# Designing a minibinder for a Pseudomonas polymer-forming cytoskeletal protein

A lone tryptophan closes the target chain, beside a strand carrying neighboring tyrosines. Much of the remaining site is small or polar: glycine, serine, asparagine and glutamine. The target is a polymer-forming cytoskeletal protein from Pseudomonas, possibly one domain of it, and the binder has 93 residues.

Target sequence: MASYDIIDGVRVPGLTLTKNQVLHGTHRGSITVSGCSLVIRGTLQGSLSVENGGEVLIEGTQQGSTNVSGSSTVEISGKCQGSTNIGADSQVIIQPTGRLQGSMNNYGKLIIRGVFGGAYNGSGHTAVEGAGYIKEPRVENGVHYYEW

Starting binder: DDDDEDDLTVVLIVVLFFDKNGKKLYVVEVIVPVDVKSGELDGEIVEFEPDDTIEEKIEKLREFAKKLLNEDIHKVIIDIILGNKTYEIIVRK

Predicted starting complex, target first:
Amino acid sequence: MASYDIIDGVRVPGLTLTKNQVLHGTHRGSITVSGCSLVIRGTLQGSLSVENGGEVLIEGTQQGSTNVSGSSTVEISGKCQGSTNIGADSQVIIQPTGRLQGSMNNYGKLIIRGVFGGAYNGSGHTAVEGAGYIKEPRVENGVHYYEW
Amino acid sequence: DDDDEDDLTVVLIVVLFFDKNGKKLYVVEVIVPVDVKSGELDGEIVEFEPDDTIEEKIEKLREFAKKLLNEDIHKVIIDIILGNKTYEIIVRK
Repeated sequence: MASYDIIDGVRVPGLTLTKNQVLHGTHRGSITVSGCSLVIRGTLQGSLSVENGGEVLIEGTQQGSTNVSGSSTVEISGKCQGSTNIGADSQVIIQPTGRLQGSMNNYGKLIIRGVFGGAYNGSGHTAVEGAGYIKEPRVENGVHYYEW
Repeated sequence: DDDDEDDLTVVLIVVLFFDKNGKKLYVVEVIVPVDVKSGELDGEIVEFEPDDTIEEKIEKLREFAKKLLNEDIHKVIIDIILGNKTYEIIVRK
């Protein structure tokens, strides 16, 4: 299965990181984090893929799909906007300040200490901890509306 | 204060495709300017009018999503994320 971004009408291949990085400012385009760590303090406008034991901390804003596989971990203390896909051996942790808006496809482990709002799919484990919760949408004409 | 400024320059449209068993097949993601006239979704074109409200855009996307259903694709989810708001369109065979 393939993911890509359309930026200004053009399909853009992603950037692969194999060394630890901190993202400041805004990055337009997809990023793959492979076997290393990334701290997003700015904004990623593109999909994020984390693989091969990668570790990502989202302190700023992720605007795109987040895909976590290969025994990888994503922690969210900022905002994650887009679908989130968790592989069987991987996990996502929404910390108390974190917000995850968008569809969840969880086949691994999701820990909610902050707020998740979106459709939920998958057979993975979900734990709601502390003051965490799952936001309920308003439903009108088959459209689910989430207000944050 | 930062929430408002960071969230308002683009809209994110994420389209998820599922088979009859609920297995995700693939994802198409589009980041567009707020005043988009049209969008491309998995090679298809949706035409918006300049003055379409968000609700009108949603209805056009719902009708388009129904056309994406086929023998293999049994569910389509379109997430439209605009700042602090999410509009989620779910269509099924």

All structures and outcomes here are computed, and none is confirmed by experiment. Each round edits the binder that is the running best and is compared with it.

## Round 1: Glu40 to Asp

Changing Glu40 to Asp comes out ahead in the prediction and is kept. The edit shortens a side chain in strand 3 while preserving its charge. Neither version holds a contact with the target, so the contacts leave the gain unexplained.

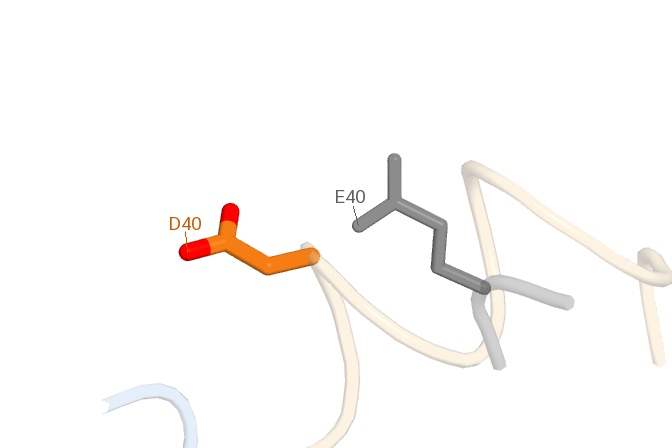
Glu40 to Asp, with the old binder overlaid on the new pose, the old side chain gray and the new orange; target residues, blue elsewhere, are too distant to draw. Each close-up shows one of several predicted models, with close polar atoms joined by dashes; the discussion ignores those that don't recur across predictions.

## Round 2: Arg62 to Leu

Arg62 to Leu, in helix 1, is predicted to weaken binding, so arginine stays. Arginine grazes target Asn141 and Val143, whereas leucine finds no lasting partner. Binder Pro33 also loses contact with target Asp8. The longer, polar side chain may reach this edge of the site more easily.

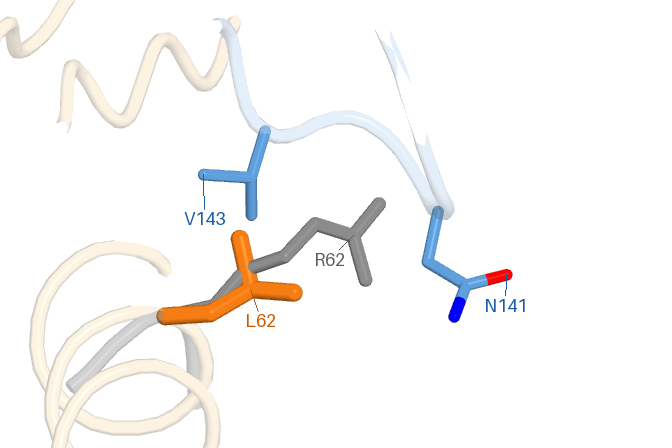
Arg62 to Leu, with target Asn141 and Val143.

## Round 3: Val10 to Arg and Leu41 to Val

With Val10 to Arg and Leu41 to Val, the modelled interface improves, and both carry forward. In strand 1, valine rests against target Gln63; arginine instead forms a salt bridge with target Asp8, which binder Pro33 stops touching. Position 41 has no persistent target contact either way. The charge pair is a plausible contributor, but the edits are not tested separately.

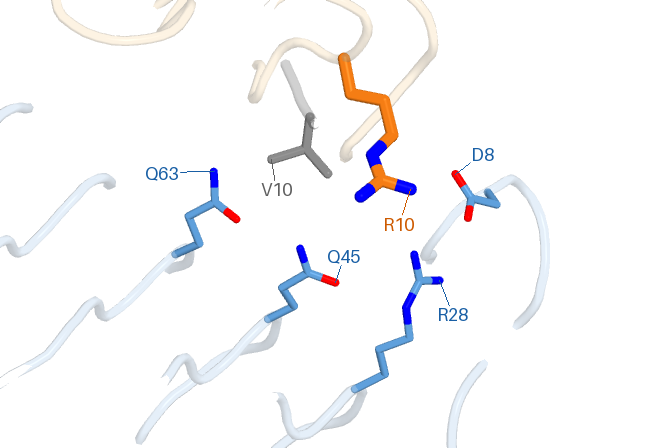
Val10 to Arg, with target Asp8, Arg28, Gln45 and Gln63.

## Round 4: Asp1 to Gly, Asp6 to Glu and Thr86 to Ile

Together, Asp1 to Gly, Asp6 to Glu and Thr86 to Ile come out far behind in the prediction and are dropped. Binder position 1 stays unengaged, and position 6 loses a faint contact with target Lys79. In strand 6, isoleucine keeps the backbone pairing with target Tyr146 but trades threonine's hydrogen bond to Gln101 for packing against Gln101 and Trp148. The loss cannot be assigned to any single edit.

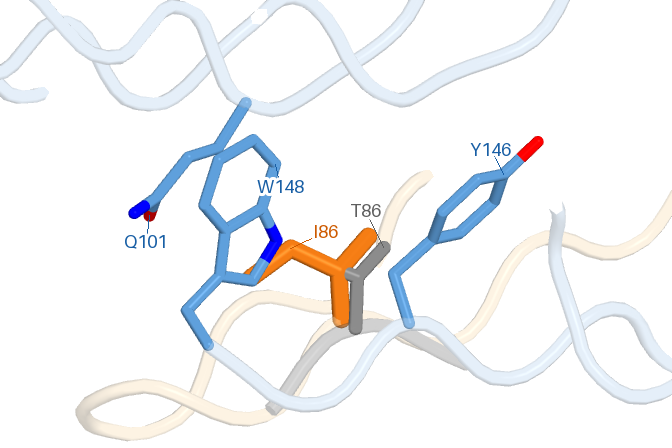
Thr86 to Ile, with target Gln101, Tyr146 and Trp148.

## Round 5: Ile77 to Trp

Ile77 to Trp, in strand 5, is strongly disfavored by the calculation and is discarded. Isoleucine only skims target Ser103, Ala119 and Asn121, while tryptophan presses against them. Although some contacts appear elsewhere, binder Leu16 loses target Ser103, and binder Phe18 and Lys75 lose Asn121. The bulky ring probably disturbs its neighbors' fit.

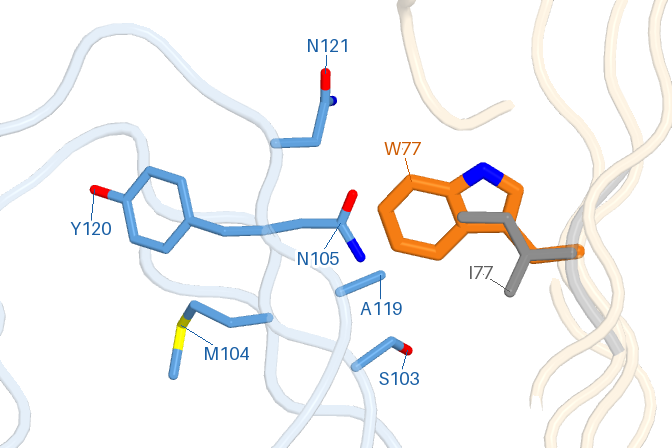
Ile77 to Trp, with target residues including Ser103, Ala119 and Asn121.

## Round 6: Glu29 to Asp

Glu29 to Asp is predicted to strengthen binding and joins the running best. Both acids sit against target Gly64 and Ser65, hydrogen-bond to Ser65 and lie near the like-charged Asp5. With aspartate, the backbone here also pairs with target Tyr4 and Ile6, and binder Asp6 gains a salt bridge to target Lys79. The shorter side chain may let the target's N-terminal strand settle alongside binder strand 2.

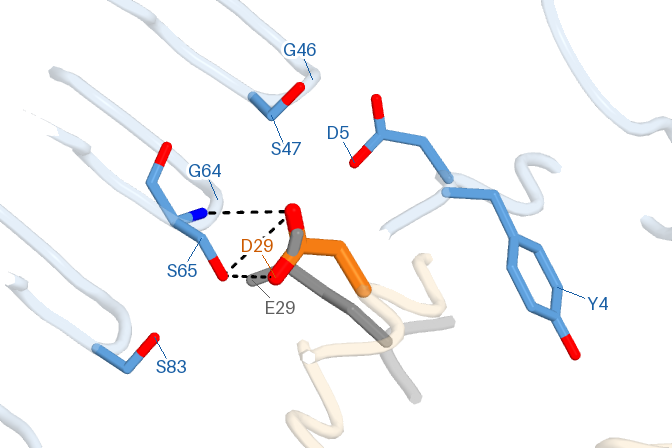
Glu29 to Asp, with target residues including Tyr4, Asp5, Gly64 and Ser65.

## Round 7: Glu88 to Phe

Glu88 to Phe leaves the prediction about level, and glutamate remains. From strand 6, glutamate hydrogen-bonds to target Ser103 and the Ala119 backbone, and its main chain pairs with His144. Phenylalanine gives up these bonds and lies against the same residues and Tyr146. Added packing may offset the lost polar contacts.

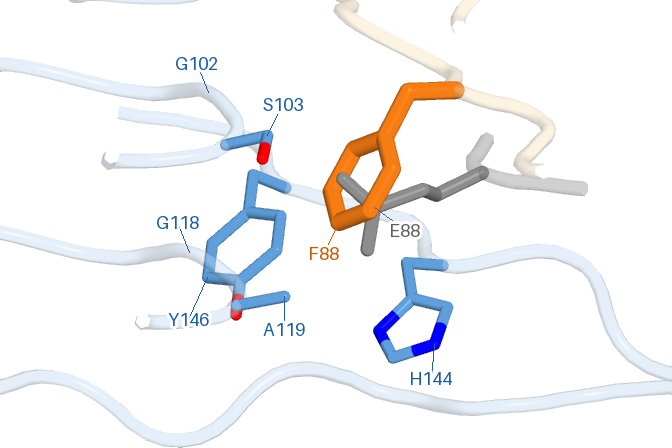
Glu88 to Phe, with target residues including Ser103, Ala119, His144 and Tyr146.

## Round 8: Asp42 to Pro

With Asp42 to Pro, the modelled interface deteriorates, and the edit is dropped. This loop aspartate hydrogen-bonds to target Tyr4 through both backbone and side chain. Proline, which has neither an amide hydrogen nor a polar side chain, loses that hold, a likely cause of the decline.

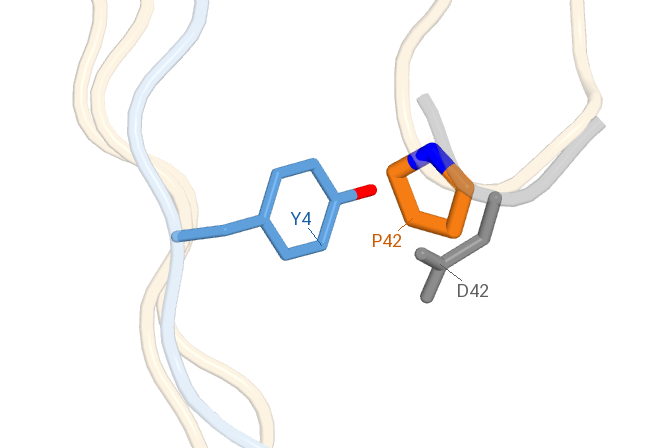
Asp42 to Pro, with target Tyr4.

## Round 9: Asp2 to Lys

Asp2 to Lys makes little difference to the calculation and is not kept. Neither residue engages the target from the binder's opening loop, which may be why a charge reversal is tolerated.

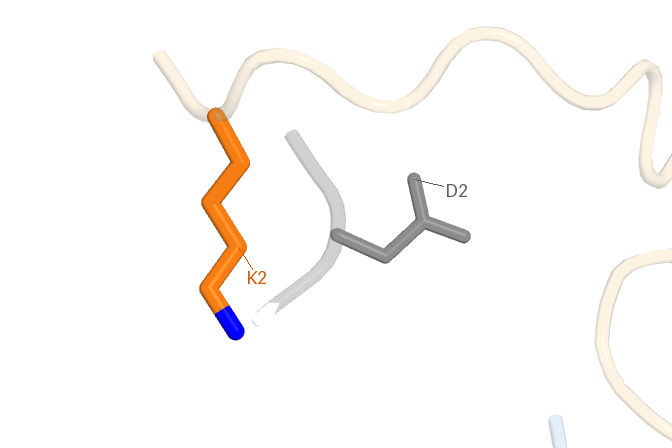
Asp2 to Lys, with the old binder overlaid on the new pose and no target residue near enough to draw.

## Round 10: Lys24 to Phe

Lys24 to Phe is favored by the calculation and carries forward. This loop lysine hydrogen-bonds to target Asn67 and lies along Asn85 and Asn105. Phenylalanine loses the bond but keeps the packing, and it reaches target Tyr107 with both its side chain and a backbone hydrogen bond. A flat ring plausibly suits this patch of planar amides and tyrosine.

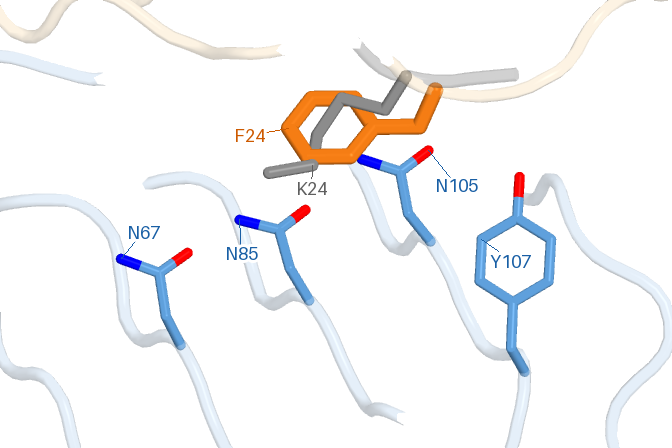
Lys24 to Phe, with target Asn67, Asn85, Asn105 and Tyr107.

## Round 11: Ile81 to Phe and Glu88 to Gln

Combining Ile81 to Phe with Glu88 to Gln leaves predicted binding essentially unchanged, so the running best stands. In strand 5, phenylalanine adds target Gly82 and Gly102 to the existing contacts with Gln81 and Gln101. Glutamine keeps the bonds to target Ser103 and His144 but loses Ala119 and Tyr146. The edits may cancel, or each may matter little.

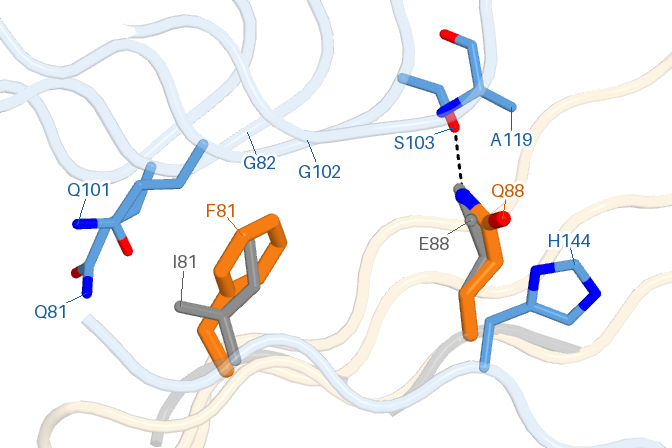
Ile81 to Phe and Glu88 to Gln, with target residues including Gln81, Gln101, Ser103 and His144.

## Round 12: Ile58 to Val

Ile58 to Val comes out roughly even in the prediction, and isoleucine stays. Both side chains reach target Val143 from helix 1, so isoleucine's extra carbon appears dispensable.

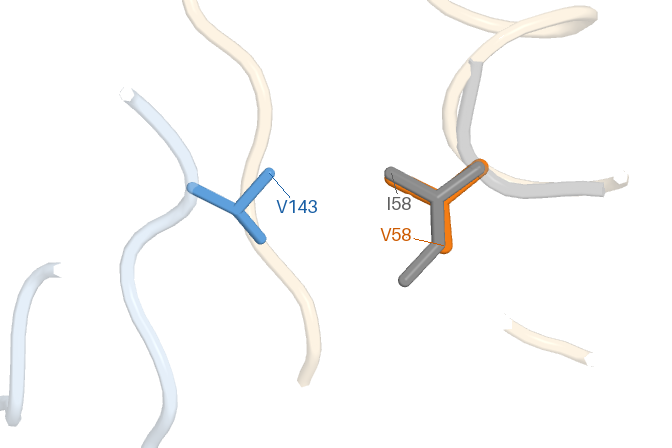
Ile58 to Val, with target Val143.

## Round 13: Arg10 to Ala and Leu16 to Phe

Arg10 to Ala with Leu16 to Phe, both in strand 1, is predicted to weaken binding greatly, and neither is kept. Alanine removes the salt bridge to target Asp8. Phenylalanine covers target Ser83 and Ser103 as leucine does, while binder Phe24 loses its packing with target Tyr107. Lost charge pairing, added bulk or both could be responsible.

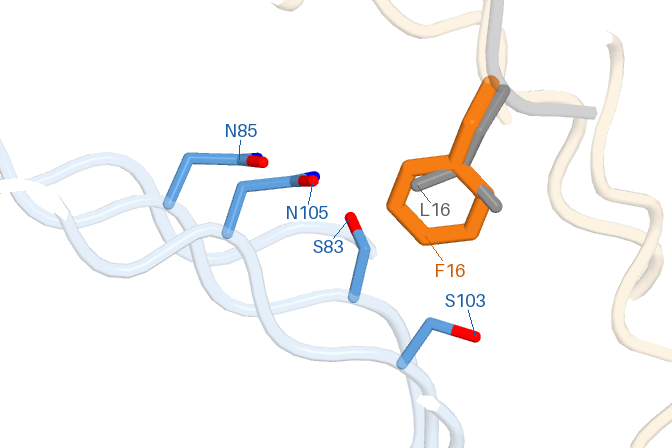
Leu16 to Phe, with target Ser83, Asn85, Ser103 and Asn105.

## Round 14: Ile31 to Phe

After Ile31 to Phe, the modelled interface fares about the same, and isoleucine is retained. The ring loses contact with target Ile7 but still meets Gln45, and the backbone remains paired with Ile6 and Asp8. That pairing may matter more than side-chain shape in this part of strand 2.

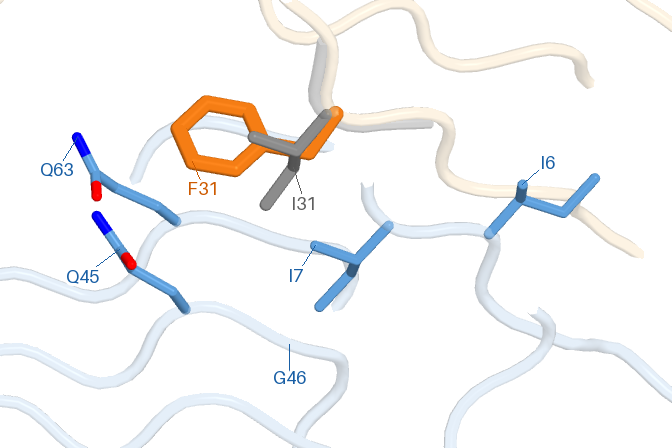
Ile31 to Phe, with target residues including Ile6, Ile7 and Gln45.

## Round 15: Thr86 to Leu

Thr86 to Leu is about neutral in the calculation, so threonine stays. Leucine loses the hydrogen bond to target Gln101 while preserving the packing and backbone pairing with Tyr146. That bond therefore seems dispensable, and its loss alone is unlikely to explain round 4.

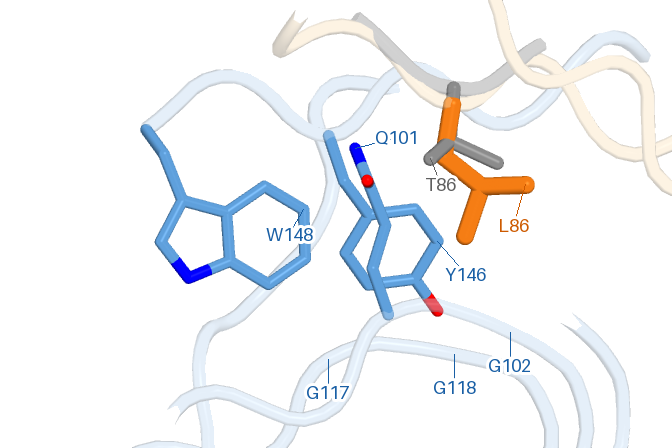
Thr86 to Leu, with target residues including Gln101, Tyr146 and Trp148.

## Round 16: Phe18 to Tyr, Asp40 to Glu and Asn84 to Asp

Phe18 to Tyr, Asp40 to Glu and Asn84 to Asp jointly come out ahead in the prediction and are kept. In strand 1, tyrosine retains the packing against target Asn105 and Asn121 and adds hydrogen bonds to both. At loop position 84, aspartate turns a hydrogen bond with target Arg99 into a salt bridge while still holding Trp148. Position 40 returns to its starting residue, only brushing target Ile6 in either form. The new polar contacts could both help, but their shares are unknown.

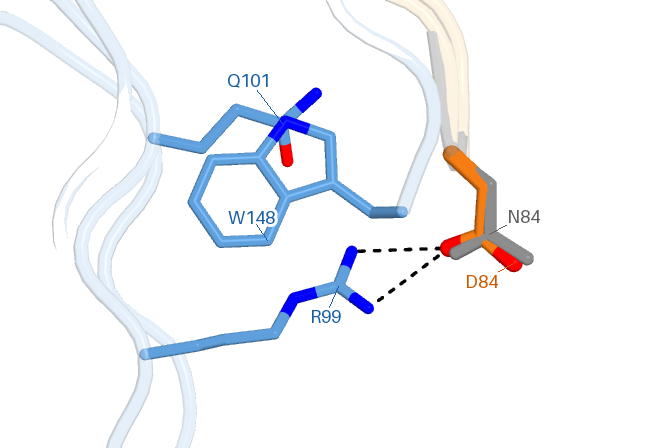
Asn84 to Asp, with target Arg99, Gln101 and Trp148.

## What this target wants from a binder

The round 16 design is the overall best, far ahead of the start in the prediction and with a confidently modelled interface. It differs from the start by carrying Arg10, Tyr18, Phe24, Asp29, Val41 and Asp84.

Final binder: DDDDEDDLTRVLIVVLFYDKNGKFLYVVDVIVPVDVKSGEVDGEIVEFEPDDTIEEKIEKLREFAKKLLNEDIHKVIIDIILGDKTYEIIVRK

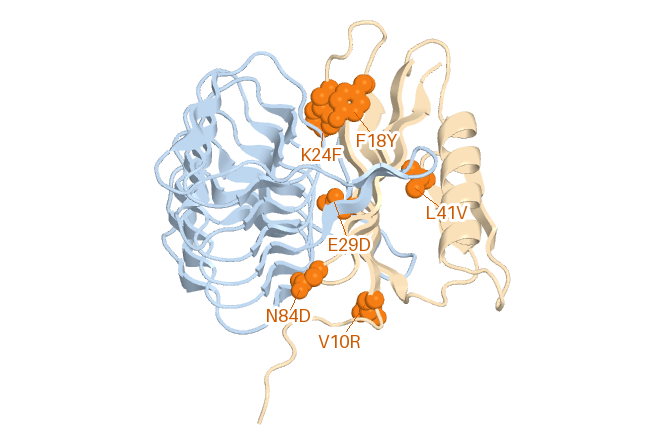
The final complex, with the target pale blue, the binder pale orange and side chains that differ from the start as orange spheres.

The predictions favor a binder that pairs its backbone with both ends of the target chain. Binder positions 27, 29 and 31 run along target Tyr4, Ile6 and Asp8, while positions 84, 86 and 88 pair with target Trp148, Tyr146 and His144. Position 29 does better with the shorter acid, whereas 31, 86 and 88 tolerate some substitution.

Around these strands, the calculation favors an aromatic ring at 24 beside target Tyr107, a hydrogen-bonding residue at 42 for target Tyr4, and arginine over leucine at 62. Either isoleucine or valine serves at 58. The best design also sets Arg10 against target Asp8, Asp84 against target Arg99, and Tyr18 against target Asn105 and Asn121, though the support for these comes only from combined edits.

The predictions argue against tryptophan at 77, proline at 42, and the combinations in rounds 4 and 13. Extra bulk over the small residues around target Ser103 brings no predicted gain in any variant tried.